The binder covers a patch made mostly of loops on a NUDIX domain-containing protein from a Candidatus Lokiarchaeota archaeon. Prolines and aromatic rings lie among charged side chains here, with strands and short stretches of helix alongside. All structures and binding effects described below come from a prediction model, and none from laboratory measurement.

Target sequence: MSKNRKERKFPRITIDSIVDLGDSIVLIKRLNPPFEGQWAIPGGFIELGERVEDAVIRETKEETGLDVRIKNIFNVYSDPNRDPRGHTITLVYICDNIGNADKNLKANTDAEEVRIFKKEEIQNLKLAFDHSKILNDYLNNIK

Starting antibody Fv: VH: EVKLHQSGAELVNPGASVKISCKAPGYIFNDGPMEWVKQRPGHGLEWIGEINPHIGETNYNEKFKDKATFTADTSSNTAYMQLSSLTSDDSAVYYCAKGGFKYWGQGTTVTVSS VL: DIELTQSPSSMYASLGERVTITCKASQDVLSDLNWFQQKPGKSPKTLIYHASKLKDGVPSRFSGSGSGQDYSLIISSLEFEDMGIYYCLQDFQIPTTFGGGTKLELK

A model of the two together, with the target as the first chain:
Amino acid sequence: MSKNRKERKFPRITIDSIVDLGDSIVLIKRLNPPFEGQWAIPGGFIELGERVEDAVIRETKEETGLDVRIKNIFNVYSDPNRDPRGHTITLVYICDNIGNADKNLKANTDAEEVRIFKKEEIQNLKLAFDHSKILNDYLNNIK
Amino acid sequence: EVKLHQSGAELVNPGASVKISCKAPGYIFNDGPMEWVKQRPGHGLEWIGEINPHIGETNYNEKFKDKATFTADTSSNTAYMQLSSLTSDDSAVYYCAKGGFKYWGQGTTVTVSS
Amino acid sequence: DIELTQSPSSMYASLGERVTITCKASQDVLSDLNWFQQKPGKSPKTLIYHASKLKDGVPSRFSGSGSGQDYSLIISSLEFEDMGIYYCLQDFQIPTTFGGGTKLELK
Repeated sequence: MSKNRKERKFPRITIDSIVDLGDSIVLIKRLNPPFEGQWAIPGGFIELGERVEDAVIRETKEETGLDVRIKNIFNVYSDPNRDPRGHTITLVYICDNIGNADKNLKANTDAEEVRIFKKEEIQNLKLAFDHSKILNDYLNNIK
Repeated sequence: EVKLHQSGAELVNPGASVKISCKAPGYIFNDGPMEWVKQRPGHGLEWIGEINPHIGETNYNEKFKDKATFTADTSSNTAYMQLSSLTSDDSAVYYCAKGGFKYWGQGTTVTVSS
Repeated sequence: DIELTQSPSSMYASLGERVTITCKASQDVLSDLNWFQQKPGKSPKTLIYHASKLKDGVPSRFSGSGSGQDYSLIISSLEFEDMGIYYCLQDFQIPTTFGGGTKLELK
């Protein structure tokens, strides 16, 4: 018990919200590095003391202007290198939009732009982080 | 002033392989994929493809899928492009680019001798 | 693949002249369009990114405009150092594609 204790380091946790509008998905354009100017799934870091489900709803509203209902968790992506900012685990949720997405869509300070994309557009779209893998996994799953 | 540094010019025999390096400052290297571009007279600029260095994800232009292979070394902030089975059509200047093409390397001339 | 068509393919201009170069995309690229300059024997130098954003260190005589499929690079008052070839590129979808270039020469 006499060893000096090293400060514990933990992976960070984010959520990513696939807002599925049927034939389309909502993406945001990143405002800041890393991947500045590239499209991404809406998401962000979970805050201390916050439930994951609350983070999904909060981050989706902040980045897209949309109120959403969680349909289900899709998957967890945990490659230690997936986020160049440091070891980050993301929980990916499928969300339904509440209300009219066309009228409520609005970017915030963490996104340069938000837009609705047809699902067939996604395959060739340049995406941040591992989001190409995430969306391809999702789109192949719902065939 | 951001600098991407590419390896030097190569003179190689037909059928051989060559490996071009591109080193970036760490904060640039971490900012999205490394892009690779070919330029030769009469053919304009052609995107070869890209690598996301941290996860190893690659996207290749179909024209170069059997020609180019991308790798990266995150500990040295260096990306690599290997060109295989070289022919005279592979003689060109090759560029790396980063930051959504905001930053370009100085170019690497590859000459395939006859 | 998204095709980019630049106009003109070449032009002559006088010092102090306003120069406009256009780039038309075959589909909407959502302003994911860059402009770069290349001088003979030199590497590309980015001027404008995201259609209209001036890269740090580029003279303010350069500007970009446009949206959707139609984009322009503008040099408000041509200087001798502006001679070279100008290219657009789209970074919206893979494969990344380039315009054919516009050669700018002194009259």

Heavy-chain residues are marked H: and light-chain residues L:, numbered sequentially along each chain, while target residues have no prefix. At the start, CDR-H1 and CDR-H2 cover the target loops around F35 and P84, and CDR-L1 and CDR-L3 lie against R115, F117, N124 and L125. Three acids, H:E35, H:E50 and L:D91, form salt bridges with K126. This design is the current lead until a mutant displaces it.

H:H54F gives a predicted gain and becomes the current lead. The CDR-H2 histidine rests against N81 and P84, and phenylalanine keeps both partners. With the contacts unchanged, the likely benefit is that a nonpolar ring suits the face of a proline better than a polar one does.

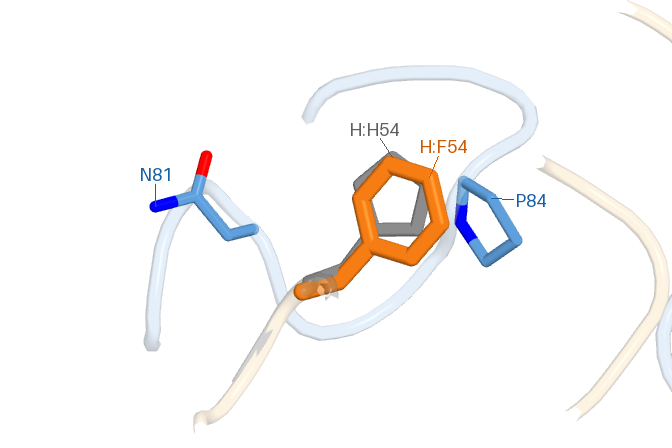
H:H54F beside N81 and P84, with the old side chain gray, the new one orange and target residues blue. Only one of the repeated predictions is pictured each time, with dashes for its possible hydrogen bonds; some don't hold up in repeat predictions, and the text doesn't count them.

H:I55F, one position along, brings a large predicted loss. Isoleucine lies against R82 and D130, whereas with phenylalanine the model cannot place the antibody reliably. A rigid ring may fit poorly where a compact, branched side chain sat.

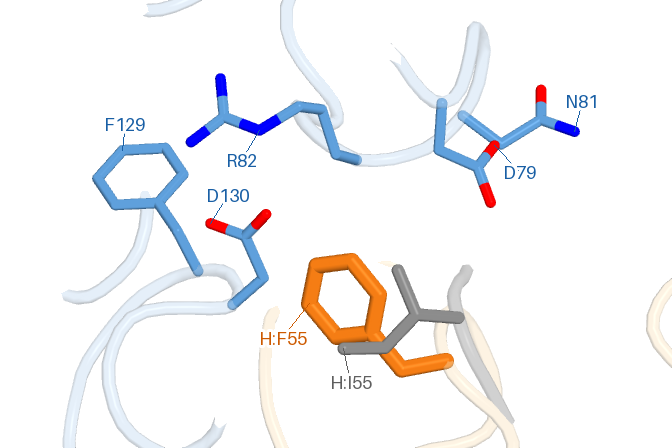
H:I55F near D79, N81, R82, F129 and D130.

H:D31I is predicted to destabilize the complex severely. This CDR-H1 aspartate touches P33 and hydrogen-bonds to the backbone of F35, though it sits close to the like charge of E36. Isoleucine removes that repulsion but has no side-chain group for hydrogen bonding, and the binding mode becomes uncertain. The polar contact may be worth more than the repulsion costs.

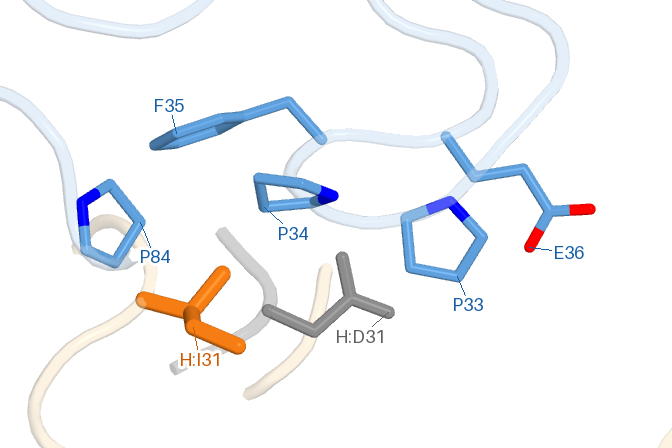
H:D31I with the target loop from P33 to E36, and P84.

With H:I55Q, the predicted loss is large. Glutamine still reaches R82 and D130, and L:F92 even gains a backbone hydrogen bond to K126, so the contacts do not explain the result. Taken with the phenylalanine mutant, it suggests that both the shape and the nonpolar character of isoleucine matter.

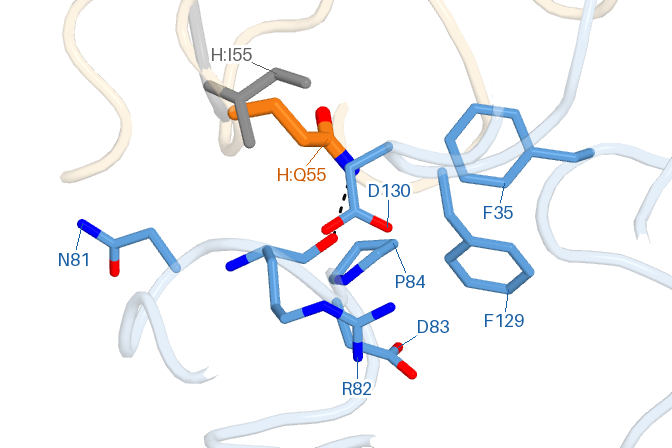
H:I55Q among F35, N81, R82, P84, F129 and D130.

The pair H:N52F + H:K102Y also produces a large predicted loss. In the current lead, H:N52 only grazes F35 and F129, while H:K102 in CDR-H3 forms a salt bridge with E36. The mutant has no dependable docked structure. Crowding at H:52 and removal of the positive charge are both plausible causes.

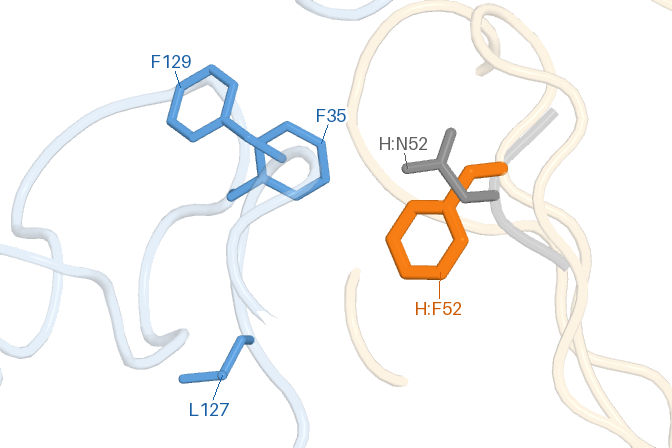
H:N52F near F35, L127 and F129.

H:N30D + H:D31Q is predicted to destabilize the complex greatly. The original residues meet P84 and the loop around F35, but the mutant's placement is unresolved. Moving the negative charge one position and lengthening the side chain at H:31 may upset the backbone hydrogen bond, although the two effects cannot be separated.

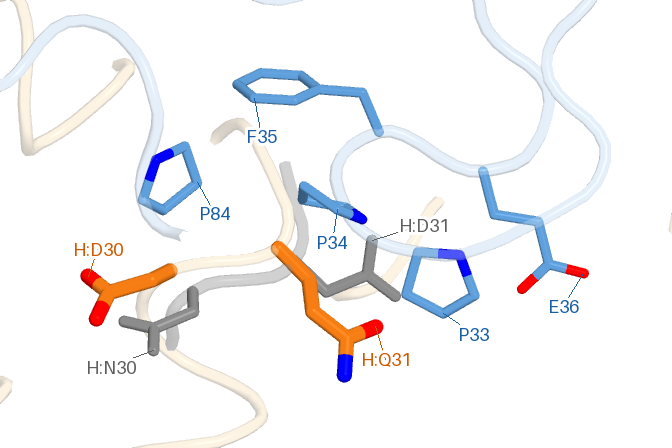
H:N30D + H:D31Q laid onto the current lead's pose, near P33 to E36 and P84.

H:K102R + L:F92L is predicted to stabilize the complex, and both replacements carry forward. Arginine preserves the salt bridge with E36. In CDR-L3, leucine gives up the phenylalanine's contacts with W39 and F117, keeps L125 and forms a backbone hydrogen bond with K126. Nearby, L:I94 adds contact with N124. A smaller hydrophobic side chain may let this loop settle closer, but the arginine could contribute as well.

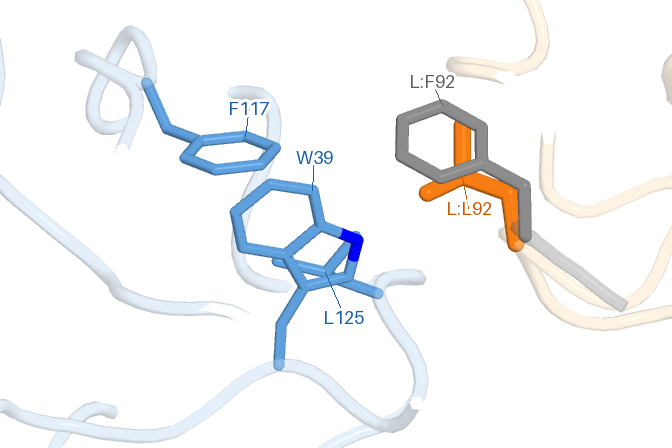
L:F92L beside W39, F117 and L125.

For H:F54W, the model gives a large predicted loss. Tryptophan retains N81 and P84 and also reaches F35, yet H:D31 loses a hydrogen bond to the E36 backbone that it makes in the current lead. The double ring probably disturbs the neighboring loop, so its extra contact comes at a price.

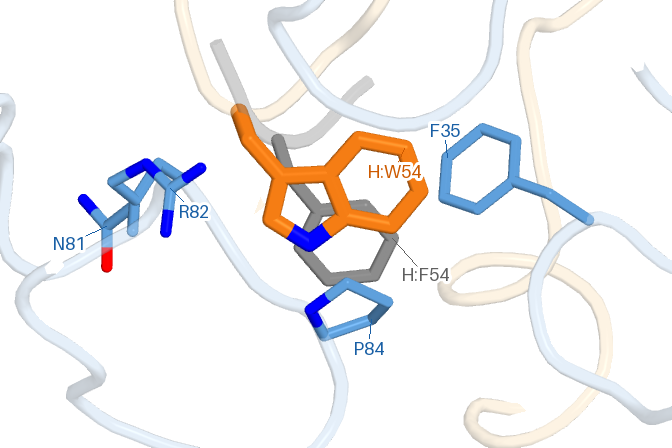
H:F54W with F35, N81, R82 and P84.

A large predicted loss follows H:D31F. The aspartate now touches P34 and hydrogen-bonds to the backbone at both F35 and E36. Phenylalanine can make neither side-chain bond, and no reliable arrangement emerges. All three replacements here fit the idea that this loop needs a short polar partner.

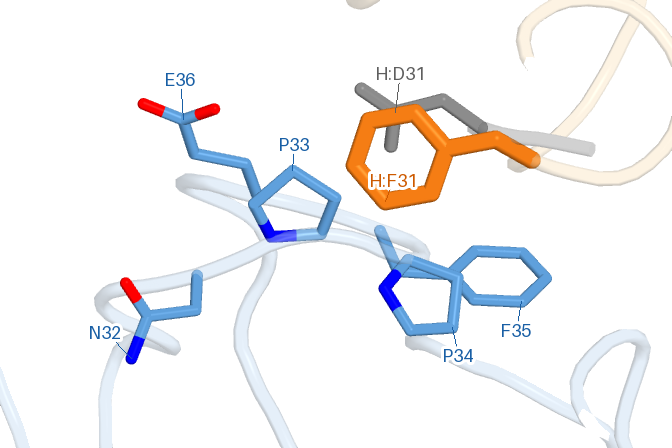
H:D31F laid onto the current lead's pose, beside N32, P33, P34, F35 and E36.

H:G32W + L:Q93H is predicted to destabilize the complex strongly. Tryptophan turns the glycine's faint contact with F35 into a full one, but H:N30 leaves P84 and H:D31 loses its bond to E36. In CDR-L3, glutamine sat against N124, whereas histidine merely brushes E121, N124 and L125. Either a displaced CDR-H1 or a looser CDR-L3 could be responsible.

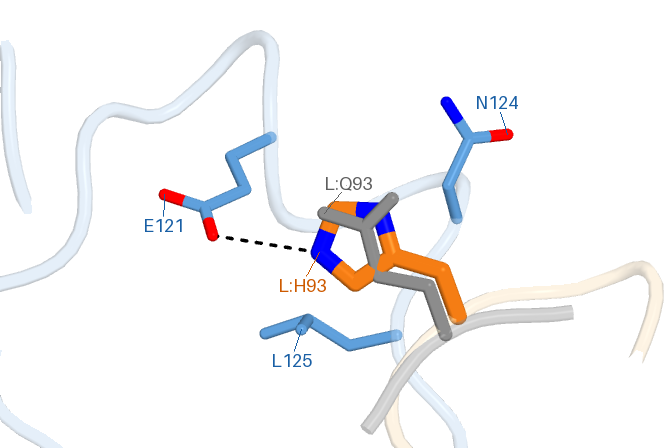
L:Q93H near E121, N124 and L125.

The combination H:R102K + L:L92D leads to a large predicted loss. The current lead uses these positions to pair with E36 and to hold L125 and the K126 backbone, but the mutant cannot be positioned with confidence. Lysine served at H:102 in earlier leads, so suspicion falls on the aspartate, which puts a charge where a hydrophobic side chain met L125.

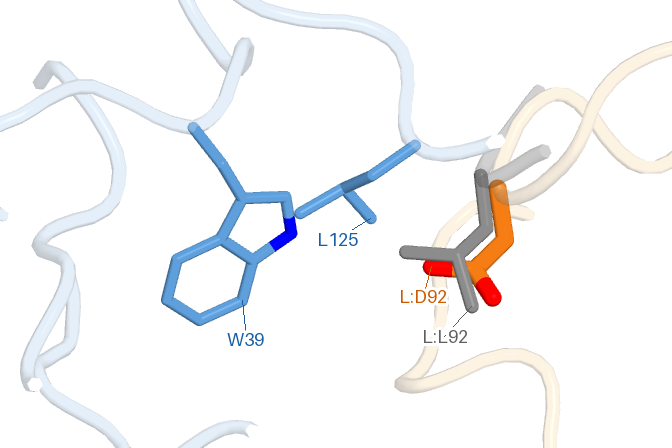
L:L92D laid onto the current lead's pose, beside W39 and L125.

H:N30T + L:L30A yields a predicted gain and takes over as the current lead. Threonine keeps the asparagine's contact with P84, though H:F54 lets go of N81. In CDR-L1, alanine still meets W39 and R115, but the leucine's contact with F117 and the backbone hydrogen bond to K29 disappear. L:L92 now reaches F117, and L:D28 forms a salt bridge with R115. Trimming one side chain may make room for its neighbors, although the gain belongs to the pair.

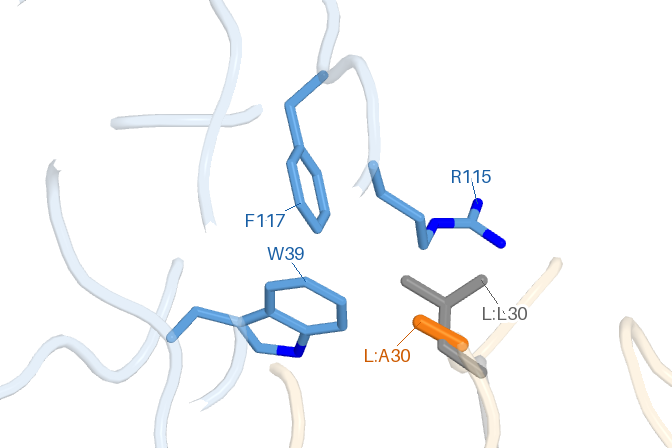
L:L30A beside W39, R115 and F117.

H:N52T + L:D28E carries a large predicted loss. Glutamate retains the aspartate's bridge to R115, and threonine presses more fully on F35 than asparagine did. However, H:T30 leaves P84, H:D31 loses its bond to E36, and H:I55 trades D130 for F129. These shifts point tentatively to the heavy-chain replacement, whose branched side chain may nudge the loops out of place.

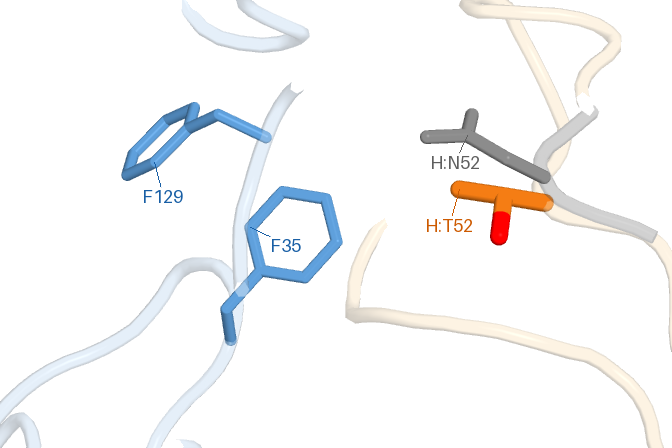
H:N52T between F35 and F129.

H:T30D + L:A30L is predicted to destabilize the complex, though less severely. Aspartate maintains contact with P84, and H:F54 regains N81. The restored leucine takes F117 back, while L:L92 loses it. The two leucines appear to compete for that ring, but a second acid beside H:D31 may also be unfavorable.

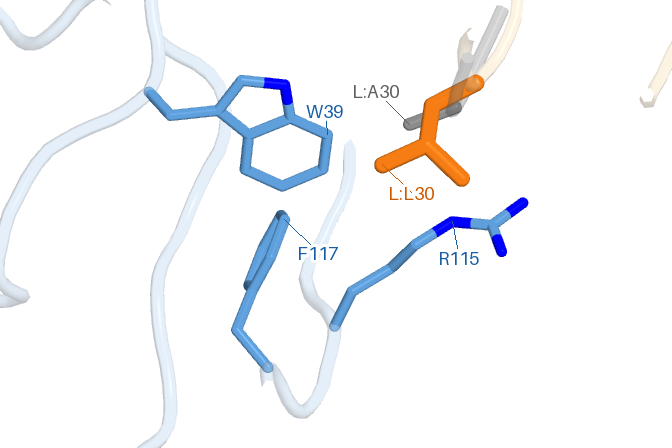
L:A30L beside W39, R115 and F117.

H:T30N + H:P33N leaves predicted binding essentially unchanged, so the current lead stays. Asparagine at H:30 meets P84 as threonine does. At H:33, contact with F35 fades, while H:N52 gains a hydrogen bond to the F129 backbone. These changes may offset each other, and neither threonine nor proline appears indispensable.

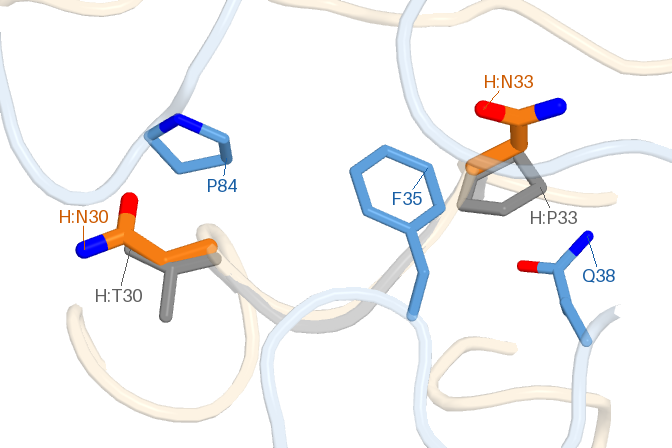
H:T30N + H:P33N near F35, Q38 and P84.

H:G32L + H:I55T results in a large predicted loss. Leucine reaches F35 and Q38, well beyond the glycine's light touch, but H:T30 loses P84 and H:D31 its bond to E36, much as with tryptophan at H:32. Threonine at H:55 gives up R82 and D130 and only skims N81. Either replacement could account for the result.

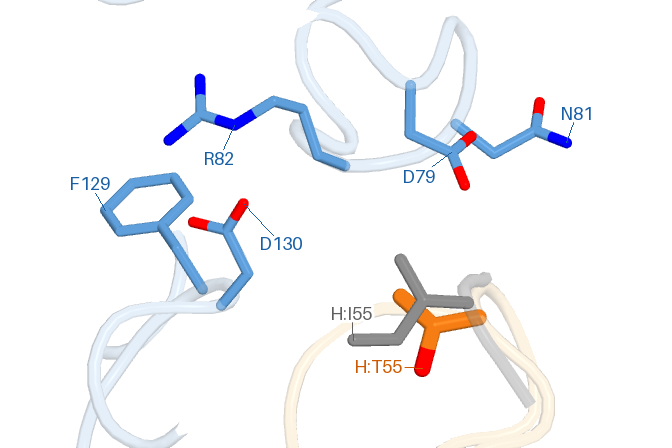
H:I55T near D79, N81, R82, F129 and D130.

The best design overall is therefore the start with H:N30T + H:H54F + H:K102R + L:L30A + L:F92L. It shows a large predicted gain over the starting antibody and has a confidently modelled interface.

Final sequence: VH: EVKLHQSGAELVNPGASVKISCKAPGYIFTDGPMEWVKQRPGHGLEWIGEINPFIGETNYNEKFKDKATFTADTSSNTAYMQLSSLTSDDSAVYYCAKGGFRYWGQGTTVTVSS VL: DIELTQSPSSMYASLGERVTITCKASQDVASDLNWFQQKPGKSPKTLIYHASKLKDGVPSRFSGSGSGQDYSLIISSLEFEDMGIYYCLQDLQIPTTFGGGTKLELK

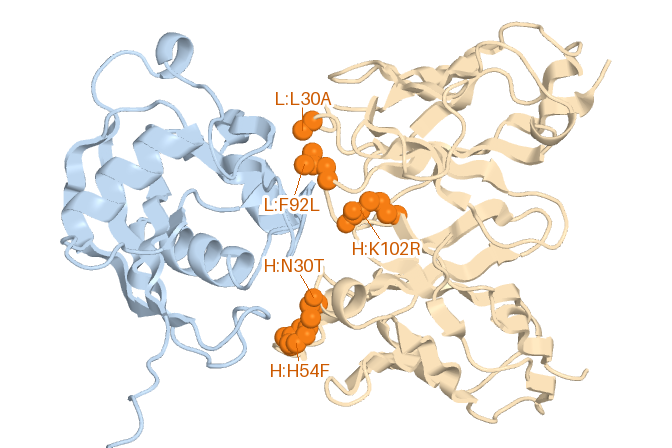
The final complex, with the target pale blue, the binder pale orange and side chains that differ from the start as orange spheres.

For this target, the predictions favor a close fit around a few polar anchors. K126 is held throughout the successive leads by the interface built on H:E35, H:E50 and L:D91, positions left untested. E36 pairs with a positive side chain at H:102, and the backbone of F35 and E36 favors aspartate at H:31, despite the nearby like charge. On the light chain, L:D28 and L:D32 bridge to R115 and K29, and CDR-L3 forms backbone hydrogen bonds with N124 and K126.

The nonpolar contacts favor modest sizes: phenylalanine at H:54 against P84, isoleucine at H:55 against R82 and D130, and, with evidence only from paired replacements, alanine at L:30 and leucine at L:92 around W39, F117 and L125. The predictions argue against hydrophobic residues at H:31 and, less directly, against a charge at L:92. Above all, they discourage crowding F35: every mutant that adds contact there from H:32, H:52 or H:54 also loses the hydrogen bond from H:D31 to E36 and shows a large predicted loss.